# Fitting a helical minibinder to a PemK/MazF toxin

An arginine on one of the target's strands stands out at this site, offering a charged tip for salt bridges, a long stem for packing and a backbone open to hydrogen bonding. The target is a type II toxin-antitoxin system PemK/MazF family toxin from Anaerolineae, and the binder is a 76-residue minibinder. All structures and binding outcomes here are computed predictions, and none has been measured.

Target sequence: MGLLKRGWVVLASYPFTDLTAVRRRPALVVPASDRPGDDCILAFITSRTEKVGATDLLLDVADPDFAAMGLRVSSVVRCGKLMTLSHRLLVGRIGYLSDQPMKQVNTRLRVALEL

Starting binder: MKRRSFSEWLARNPEVGRRYYELLDRNYAELERLHEKYGGSDREKMWRLSDETAERNAKEIDALFALADEAEERAA

Predicted structure:
Amino acid sequence: MGLLKRGWVVLASYPFTDLTAVRRRPALVVPASDRPGDDCILAFITSRTEKVGATDLLLDVADPDFAAMGLRVSSVVRCGKLMTLSHRLLVGRIGYLSDQPMKQVNTRLRVALEL
Amino acid sequence: MKRRSFSEWLARNPEVGRRYYELLDRNYAELERLHEKYGGSDREKMWRLSDETAERNAKEIDALFALADEAEERAA
């Protein structure tokens, strides 16, 4: 996939624990490398904002950059929940995180991966 | 100094919020259409058209907020 960029927010289709239907979910593209025909590494994004842990990043509607993210409601990037998915499960790009939130993502990824 | 956030826009001017969600809905619908049409047969085209759609939508959102900011300054 020559078009995936680090920091993109994409819409992904993947089975949830429900197993009754494939669901569309936002996810964050984490690596900067281009991987044509390969799997992609994504960070899980959820609208459940009740608990924000040390490896999570809150994306708040109050954030001046929120509109660029393509999200409908406040959400959390679970930087400790990285997924390797086939690029065929990606529907398209809905937005992106600007430099400021991406710096915070970098910090949380370092914590989650103990780097 | 704290600048006007997206949530403050929604609270102060519901029309801006309505237009924003209309643009999101349109973009999401187009992504689904492209995925349905090309997702199994021509994923390169799907991604190119999806990216073009997202860029067009981003420009329209930027324009929406620029006009909203200008109108708010004049009203103040």
């Amino acid at each position: 996939m020559g078009l995936l960029k680090r920091g993109w927010v994409v819409l992904a289709s993947y089975p949830f624990t429900d197993l009754t239907a494939v669901r569309r979910r936002p996810a964050l593209v984490v690596p900067a490398s281009d991987r044509p025909g390969d799997d992609c590494i994504l960070a899980f994004i959820t609208s459940r904002t009740e608990k924000v842990g040390a490896t999570d990043l809150l994306l708040d509607v109050a954030d001046p950059d929120f509109a660029a993210m393509g999200l409908r409601v406040s959400s959390v990037v679970r930087c400790g929940k990285l997924m390797t998915l086939s690029h065929r499960l990606l529907v398209g790009r809905i937005g992106y995180l600007s430099d400021q939130p991406m710096k915070q993502v970098n910090t949380r990824l370092r914590v989650a991966l103990e780097l | 100094m704290k600048r006007r956030s997206f949530s403050e826009w929604l609270a102060r001017n519901p029309e801006v919020g309505r237009r924003y969600y209309e643009l999101l809905d349109r973009n999401y619908a187009e992504l689904e259409r492209l995925h349905e049409k090309y997702g199994g047969s021509d994923r390169e085209k799907m991604w190119r058209l999806s990216d073009e759609t997202a860029e067009r939508n981003a420009k329209e959102i930027d324009a929406l907020f620029a006009l909203a900011d200008e109108a708010e300054e004049r009203a103040a």

That arginine is target Arg93, which meets Ser50, Asp51, Ala54 and Glu55 on the binder's third helix. The binder's second helix runs from the target loop around Gly70 and Arg72 to the strands carrying Arg24 and Val91, while its N-terminal segment rests against target Val61 and Ala62. Each variant is made from the current lead, the best design so far, and compared with it.

## Helices 2 and 3 along the target's surface

Together, N27W and R43D are predicted to weaken binding. Binder Asn27, on helix 2, only grazes target Arg93 and Ile94, whereas Arg43, on helix 3, hydrogen-bonds to the backbone of target His87, Arg88 and Leu90. The variant cannot be placed reliably, so its contacts are unknown. Aspartate may sit poorly beside backbone carbonyls, or tryptophan may crowd the strand.

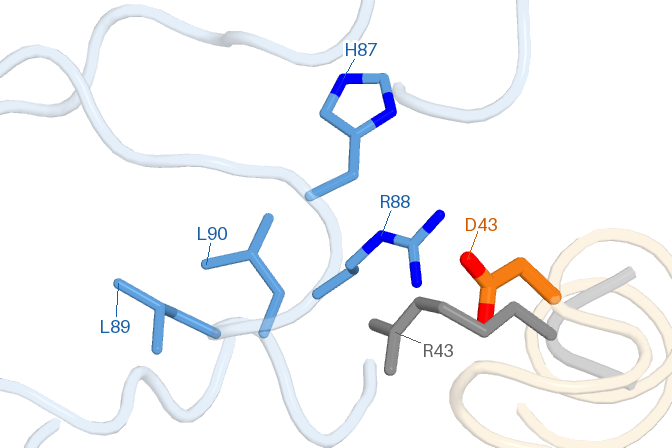
R43D beside target His87, Arg88, Leu89 and Leu90, with the old side chain gray, the new one orange and target residues blue. Each close-up shows one of several predicted models, with close polar atoms joined by dashes; a bond that most other predictions lack is treated as absent in the text.

The Y20K and A54D variant is predicted to bind less strongly than the current lead. On helix 2, binder Tyr20 lies against target Ala67 and hydrogen-bonds to its backbone, while binder Ala54 sits against target Arg93. No dependable model of the new complex emerges. Trading a rigid ring for a flexible lysine could be costly, as could forcing a charged group into an alanine's space.

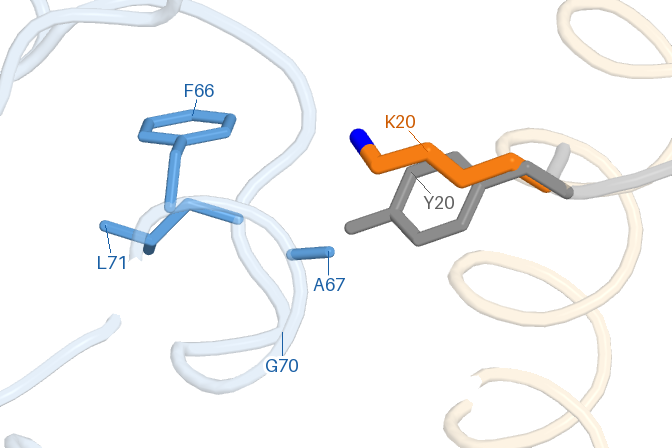
Y20K, laid onto the earlier design's pose, with target Phe66, Ala67, Gly70 and Leu71.

After G40A, D51A and A54V, the binder is expected to bind far more loosely. Binder Gly40, on helix 2, hardly reaches target Arg88, while Asp51 forms a salt bridge with target Arg93 and Ala54 rests against that arginine. The variant's placement is uncertain. Branched valine may fit badly here, or the end of helix 2 may need glycine's flexibility, but no single mutation can be blamed.

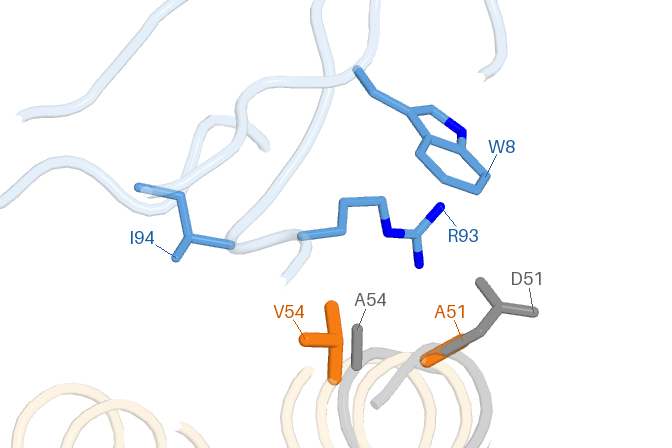
A54V and D51A near target Trp8, Arg93 and Ile94.

## The N-terminal loop and the target's Arg72

With S5Y and D25W, the binder ranks below the current lead in predicted binding. Ser5, in the binder's opening loop, hydrogen-bonds to the backbone of target Ala62, which tyrosine merely brushes. On helix 2, tryptophan leans on target Arg72 where Asp25 makes a salt bridge. Binder Leu31 gains contact with target Ile94, and binder Ala54 parts from target Arg93. The added bulk apparently fails to repay the lost polar interactions.

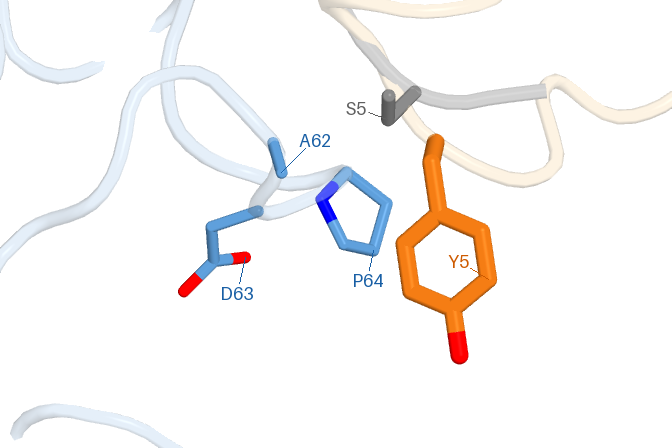
S5Y beside target Ala62, Asp63 and Pro64.

## The target segment from His87 to Arg93

R43Q has essentially no effect on predicted binding, so the starting design remains the current lead. Glutamine only skims target His87 and Arg88, giving up the arginine's backbone hydrogen bonds, and binder Ser5 loses its packing against target Ala62. However, the mutation also removes a positive charge from beside target Arg88. Relief of that repulsion may offset the losses.

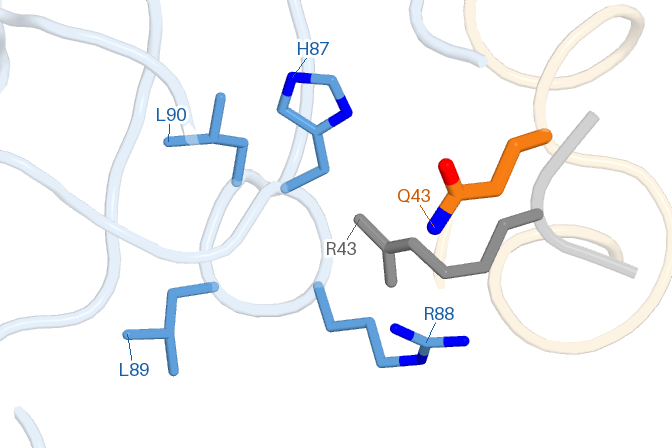
R43Q with target His87, Arg88, Leu89 and Leu90.

The S5A and H35Y variant is predicted to bind more strongly and becomes the current lead. Binder His35, on helix 2, contacts only target Val91. Tyrosine keeps that contact, extends to target Arg24 and Leu90, and hydrogen-bonds to the backbone of target Arg88. Binder Ala5 still touches target Ala62 without serine's hydrogen bond, and binder Ala54 slips off target Arg93. Tyrosine's longer reach is the plausible source of the gain, although the two mutations are not separated.

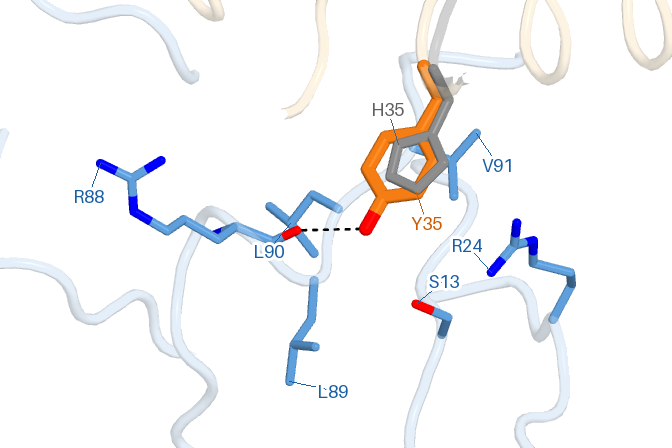
H35Y among target Ser13, Arg24, Arg88, Leu89, Leu90 and Val91.

After A58D, the binder is expected to bind tighter, and this mutation is also carried forward. Binder Ala58, on helix 3, has no consistent partner, whereas aspartate forms a salt bridge with target Arg93. The contacts around that arginine rearrange: binder Ala54 meets it again, while Asp51 loses its salt bridge and Ser50 its hydrogen bond to the backbone. This suggests that position 58 presents a negative charge to the arginine better than position 51 does.

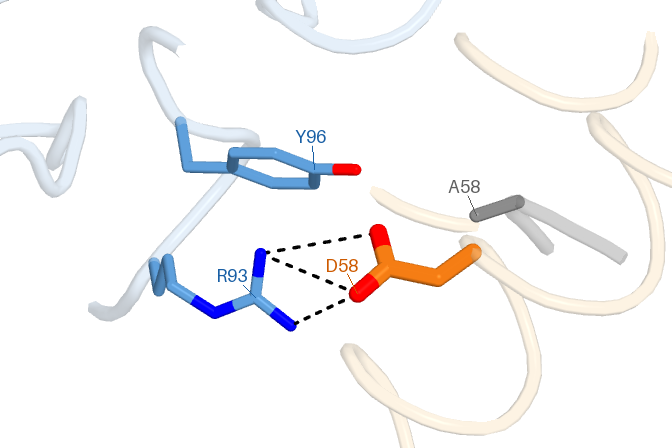
A58D with target Arg93 and Tyr96.

The sequence containing R43E and A54E is predicted to bind much more loosely. In the current lead, binder Arg43 bonds to the backbone around target Arg88, and binder Ala54 lies against target Arg93. Glutamates near these target arginines look attractive on charge alone, yet no trustworthy binding arrangement results. Possibly the backbone carbonyls disfavor an acid at binder position 43, or position 54 lacks the room.

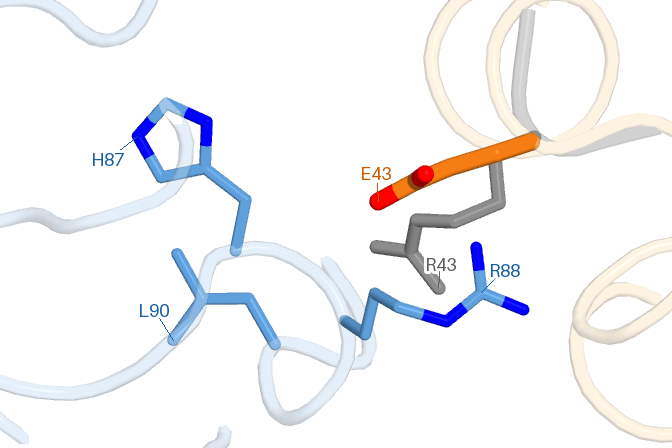
R43E, overlaid on the earlier design's pose, beside target His87, Arg88 and Leu90.

## The tyrosines of helix 2

Y20F greatly weakens predicted binding. In the current lead, binder Tyr20 rests on target Ala67 and hydrogen-bonds to the backbone of both Ala67 and Leu71. Phenylalanine keeps the ring and lacks only the hydroxyl, yet the variant cannot be positioned with confidence. Because the mutation stands alone, it strongly suggests that the hydroxyl anchors the helix to this stretch of the target.

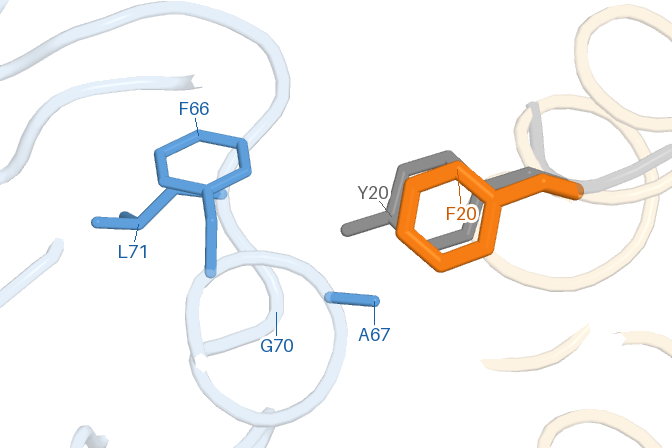
Y20F, superimposed on the earlier design's pose, with target Phe66, Ala67, Gly70 and Leu71.

The Y35D and D58Y variant is computed to bind far less strongly than the current lead. The short aspartate at binder position 35 retains only target Val91, losing Arg24, Leu90 and the bond to the Arg88 backbone. Binder Tyr58 settles against target Ala67 and Ala68 in place of the salt bridge to Arg93, and binder Leu31 loses target Gly92. Either mutation, or both, could account for the drop.

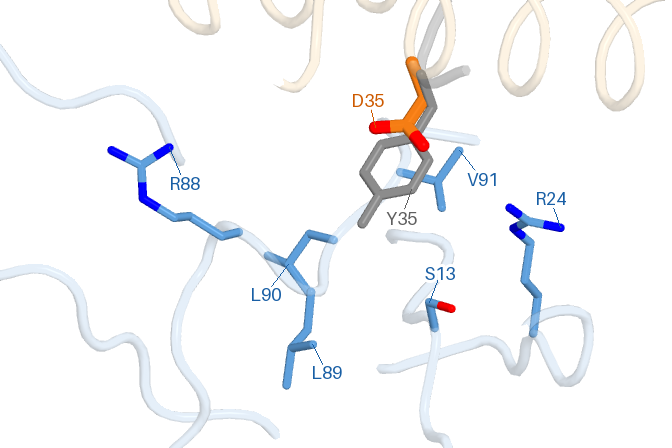
Y35D among target Ser13, Arg24, Arg88, Leu89, Leu90 and Val91.

With Y20I and Y28A, predicted binding falls far below that of the current lead. Binder Tyr28 covers target Leu11 and Ile94 and hydrogen-bonds to the backbone of target Gly70. Alanine has neither the reach nor the hydroxyl for this job, and isoleucine cannot supply the hydrogen bonds of binder Tyr20. The variant has no reliable bound structure. Since changing Tyr20 alone is already so costly, the share due to Tyr28 is unknown.

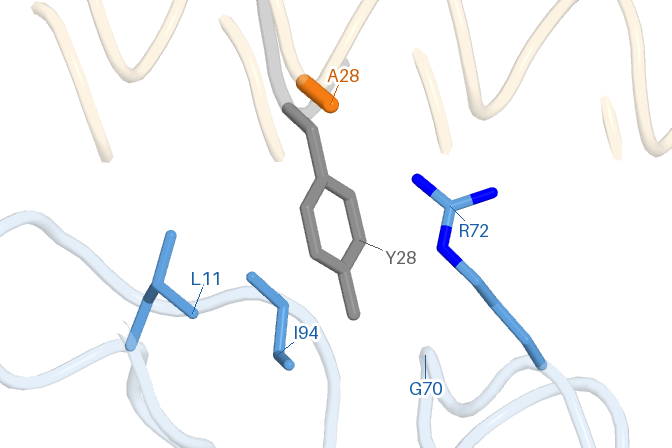
Y28A, laid onto the earlier design's pose, with target Leu11, Gly70, Arg72 and Ile94.

## Along the target's Val61 and Ala62

The sequence containing A5V and Y21S is predicted to bind more loosely. Valine touches target Ala62 just as alanine does. On helix 2, however, Tyr21 lies along target Arg72 and bonds to its backbone, while serine scarcely reaches it. Losing the tyrosine seems the likelier cause, and a new contact between binder Trp47 and target His87 does not make up the difference.

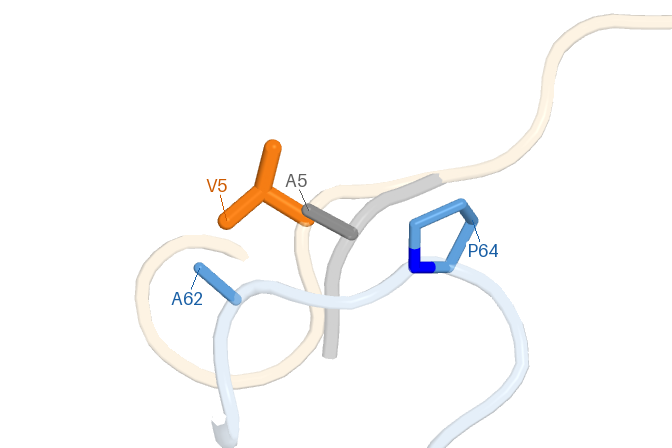
A5V beside target Ala62 and Pro64.

S7I weakens predicted binding. Ser7, on the binder's first helix, touches target Val61, and their backbones share a hydrogen bond. Isoleucine preserves the packing but loses the bond. Its branched side chain may shift the local backbone, which would explain how a mutation can break a bond in which the side chain takes no part.

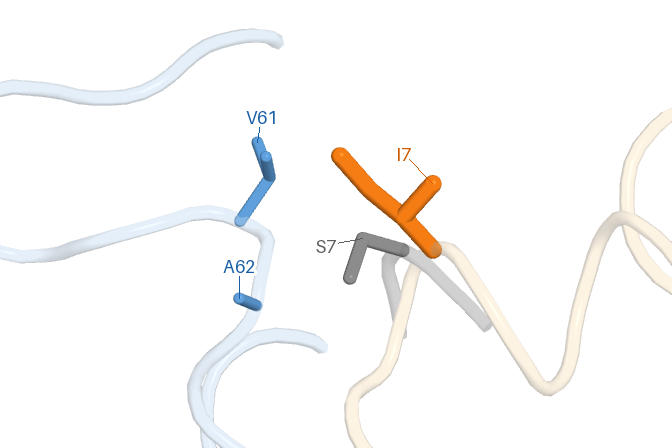
S7I with target Val61 and Ala62.

## Opposite the target's Arg88, Arg24 and Arg72

The R43H variant is predicted to bind about as strongly as the current lead and is not retained. Histidine bonds to the backbone of target His87 and Leu90, losing the bond to Arg88 but also the repulsion from it. Binder Met46 gains contact with target Val91, and binder Trp47 with target Gly2 and His87. As with glutamine, the changes appear to balance.

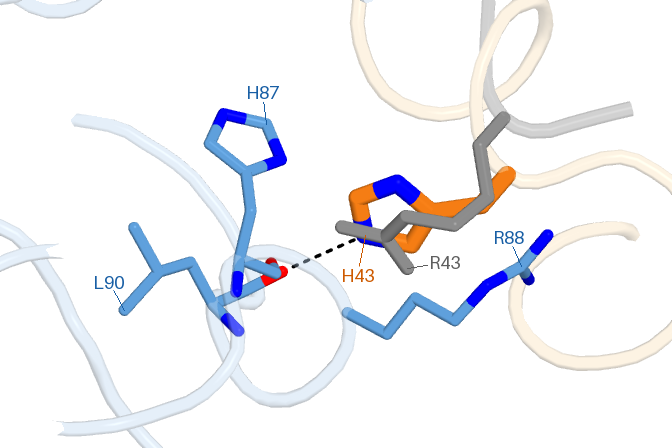
R43H beside target His87, Arg88 and Leu90.

After E32W, the binder is expected to bind much as before, and Glu32 stays. This helix 2 glutamate forms a salt bridge with target Arg24. Tryptophan instead lies across target Arg24 and Val91, while binder Tyr35 loses its own contact with that arginine. The broad ring seems to recover roughly what the mutation gives up.

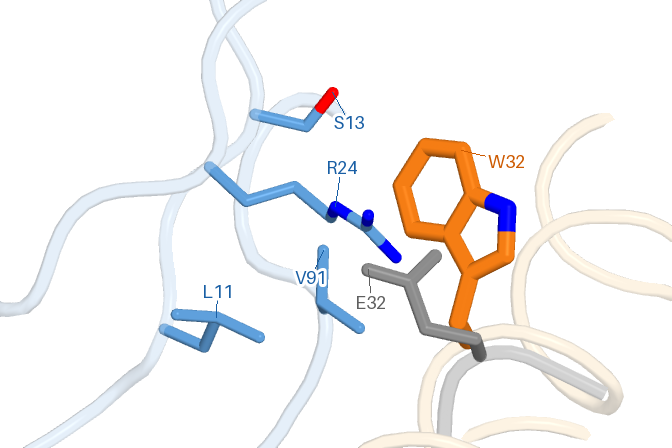
E32W among target Leu11, Ser13, Arg24 and Val91.

With D25N, the binder ranks alongside the current lead in predicted binding, and Asp25 is kept. The salt bridge to target Arg72 becomes a hydrogen bond, binder Tyr28 gains contact with the same arginine, and binder Trp47 reaches target Gly2. A neutral polar partner for the arginine therefore appears sufficient.

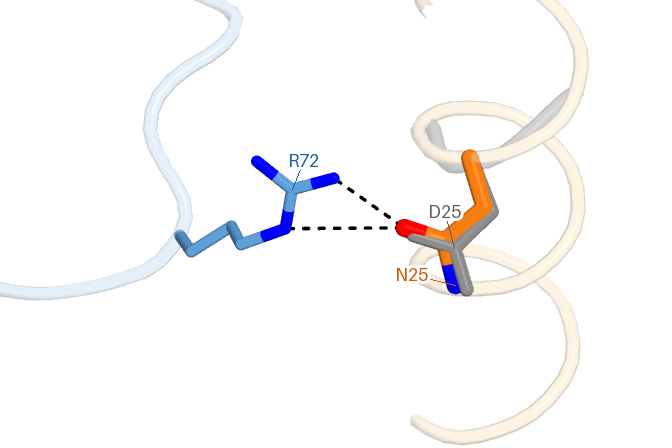
D25N facing target Arg72.

## Helix 3 near the target's Trp8 and Val91

The sequence containing E30R, M46F and D51H is predicted to bind more tightly, and all three mutations are kept. Binder Met46 only brushes target Leu90 and Val91, whereas phenylalanine rests against Val91. Binder Asp51, no longer paired with target Arg93, just grazes target Trp8. Histidine there contacts target Leu3 and Trp8 and hydrogen-bonds to the Leu3 backbone. Binder Trp47 loses target Gly92, and position 30, on helix 2, has no lasting target contact either way. The two new rings plausibly fill underused space, though none of the mutations is tested alone.

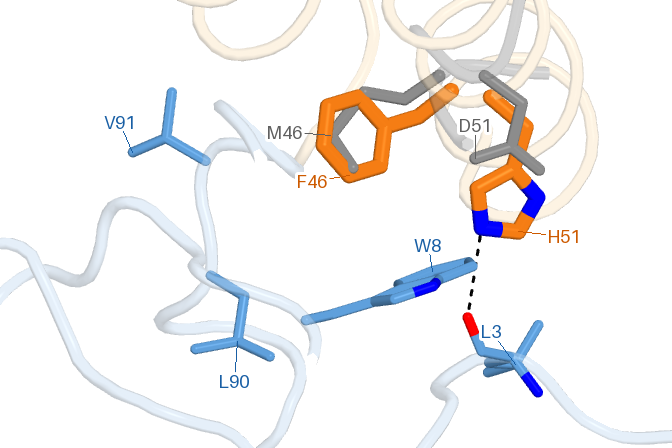
D51H and M46F with target Leu3, Trp8, Leu90 and Val91.

## The whole interface

This variant is the best design overall. It carries S5A, E30R, H35Y, M46F, D51H and A58D, its interface is modelled with confidence, and it is predicted to bind far better than the starting design.

Final binder: MKRRAFSEWLARNPEVGRRYYELLDRNYARLERLYEKYGGSDREKFWRLSHETAERNDKEIDALFALADEAEERAA

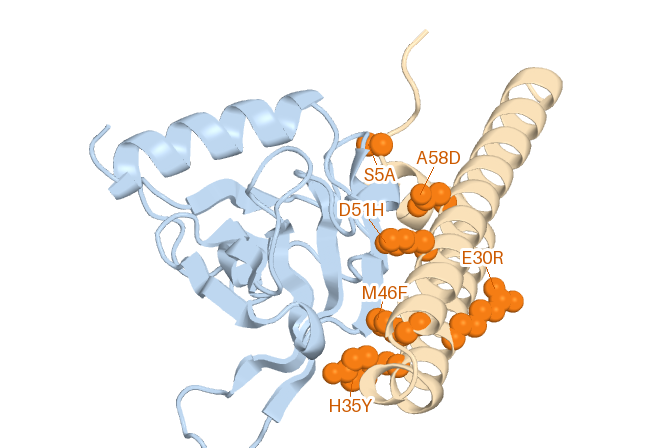
The final complex, with the target pale blue, the binder pale orange and side chains that differ from the start shown as orange spheres.

The predictions favor a row of tyrosines at binder positions 20, 21, 28 and 35, each combining packing with hydrogen bonding to the target's backbone. The evidence is clearest for Tyr20, where even phenylalanine falls far short. They also favor aspartate at 58 to pair with target Arg93, and serine over isoleucine at 7, preserving the backbone bond to target Val61. Phenylalanine at 46 and histidine at 51 are favored as part of a group. Binder Phe6, Leu24, Leu31, Trp47 and Phe65 add hydrophobic contacts, although no variant tests them.

There is more freedom opposite the target's other arginines, where predicted binding holds with asparagine at binder position 25, tryptophan at 32, and glutamine or histidine at 43. The predictions argue against shrinking the tyrosines and, on the evidence of combined mutations only, against an acid at 43 or anything larger than alanine at 54. On this arginine-rich surface, they favor adding a negative charge where it has both room and a partner within reach.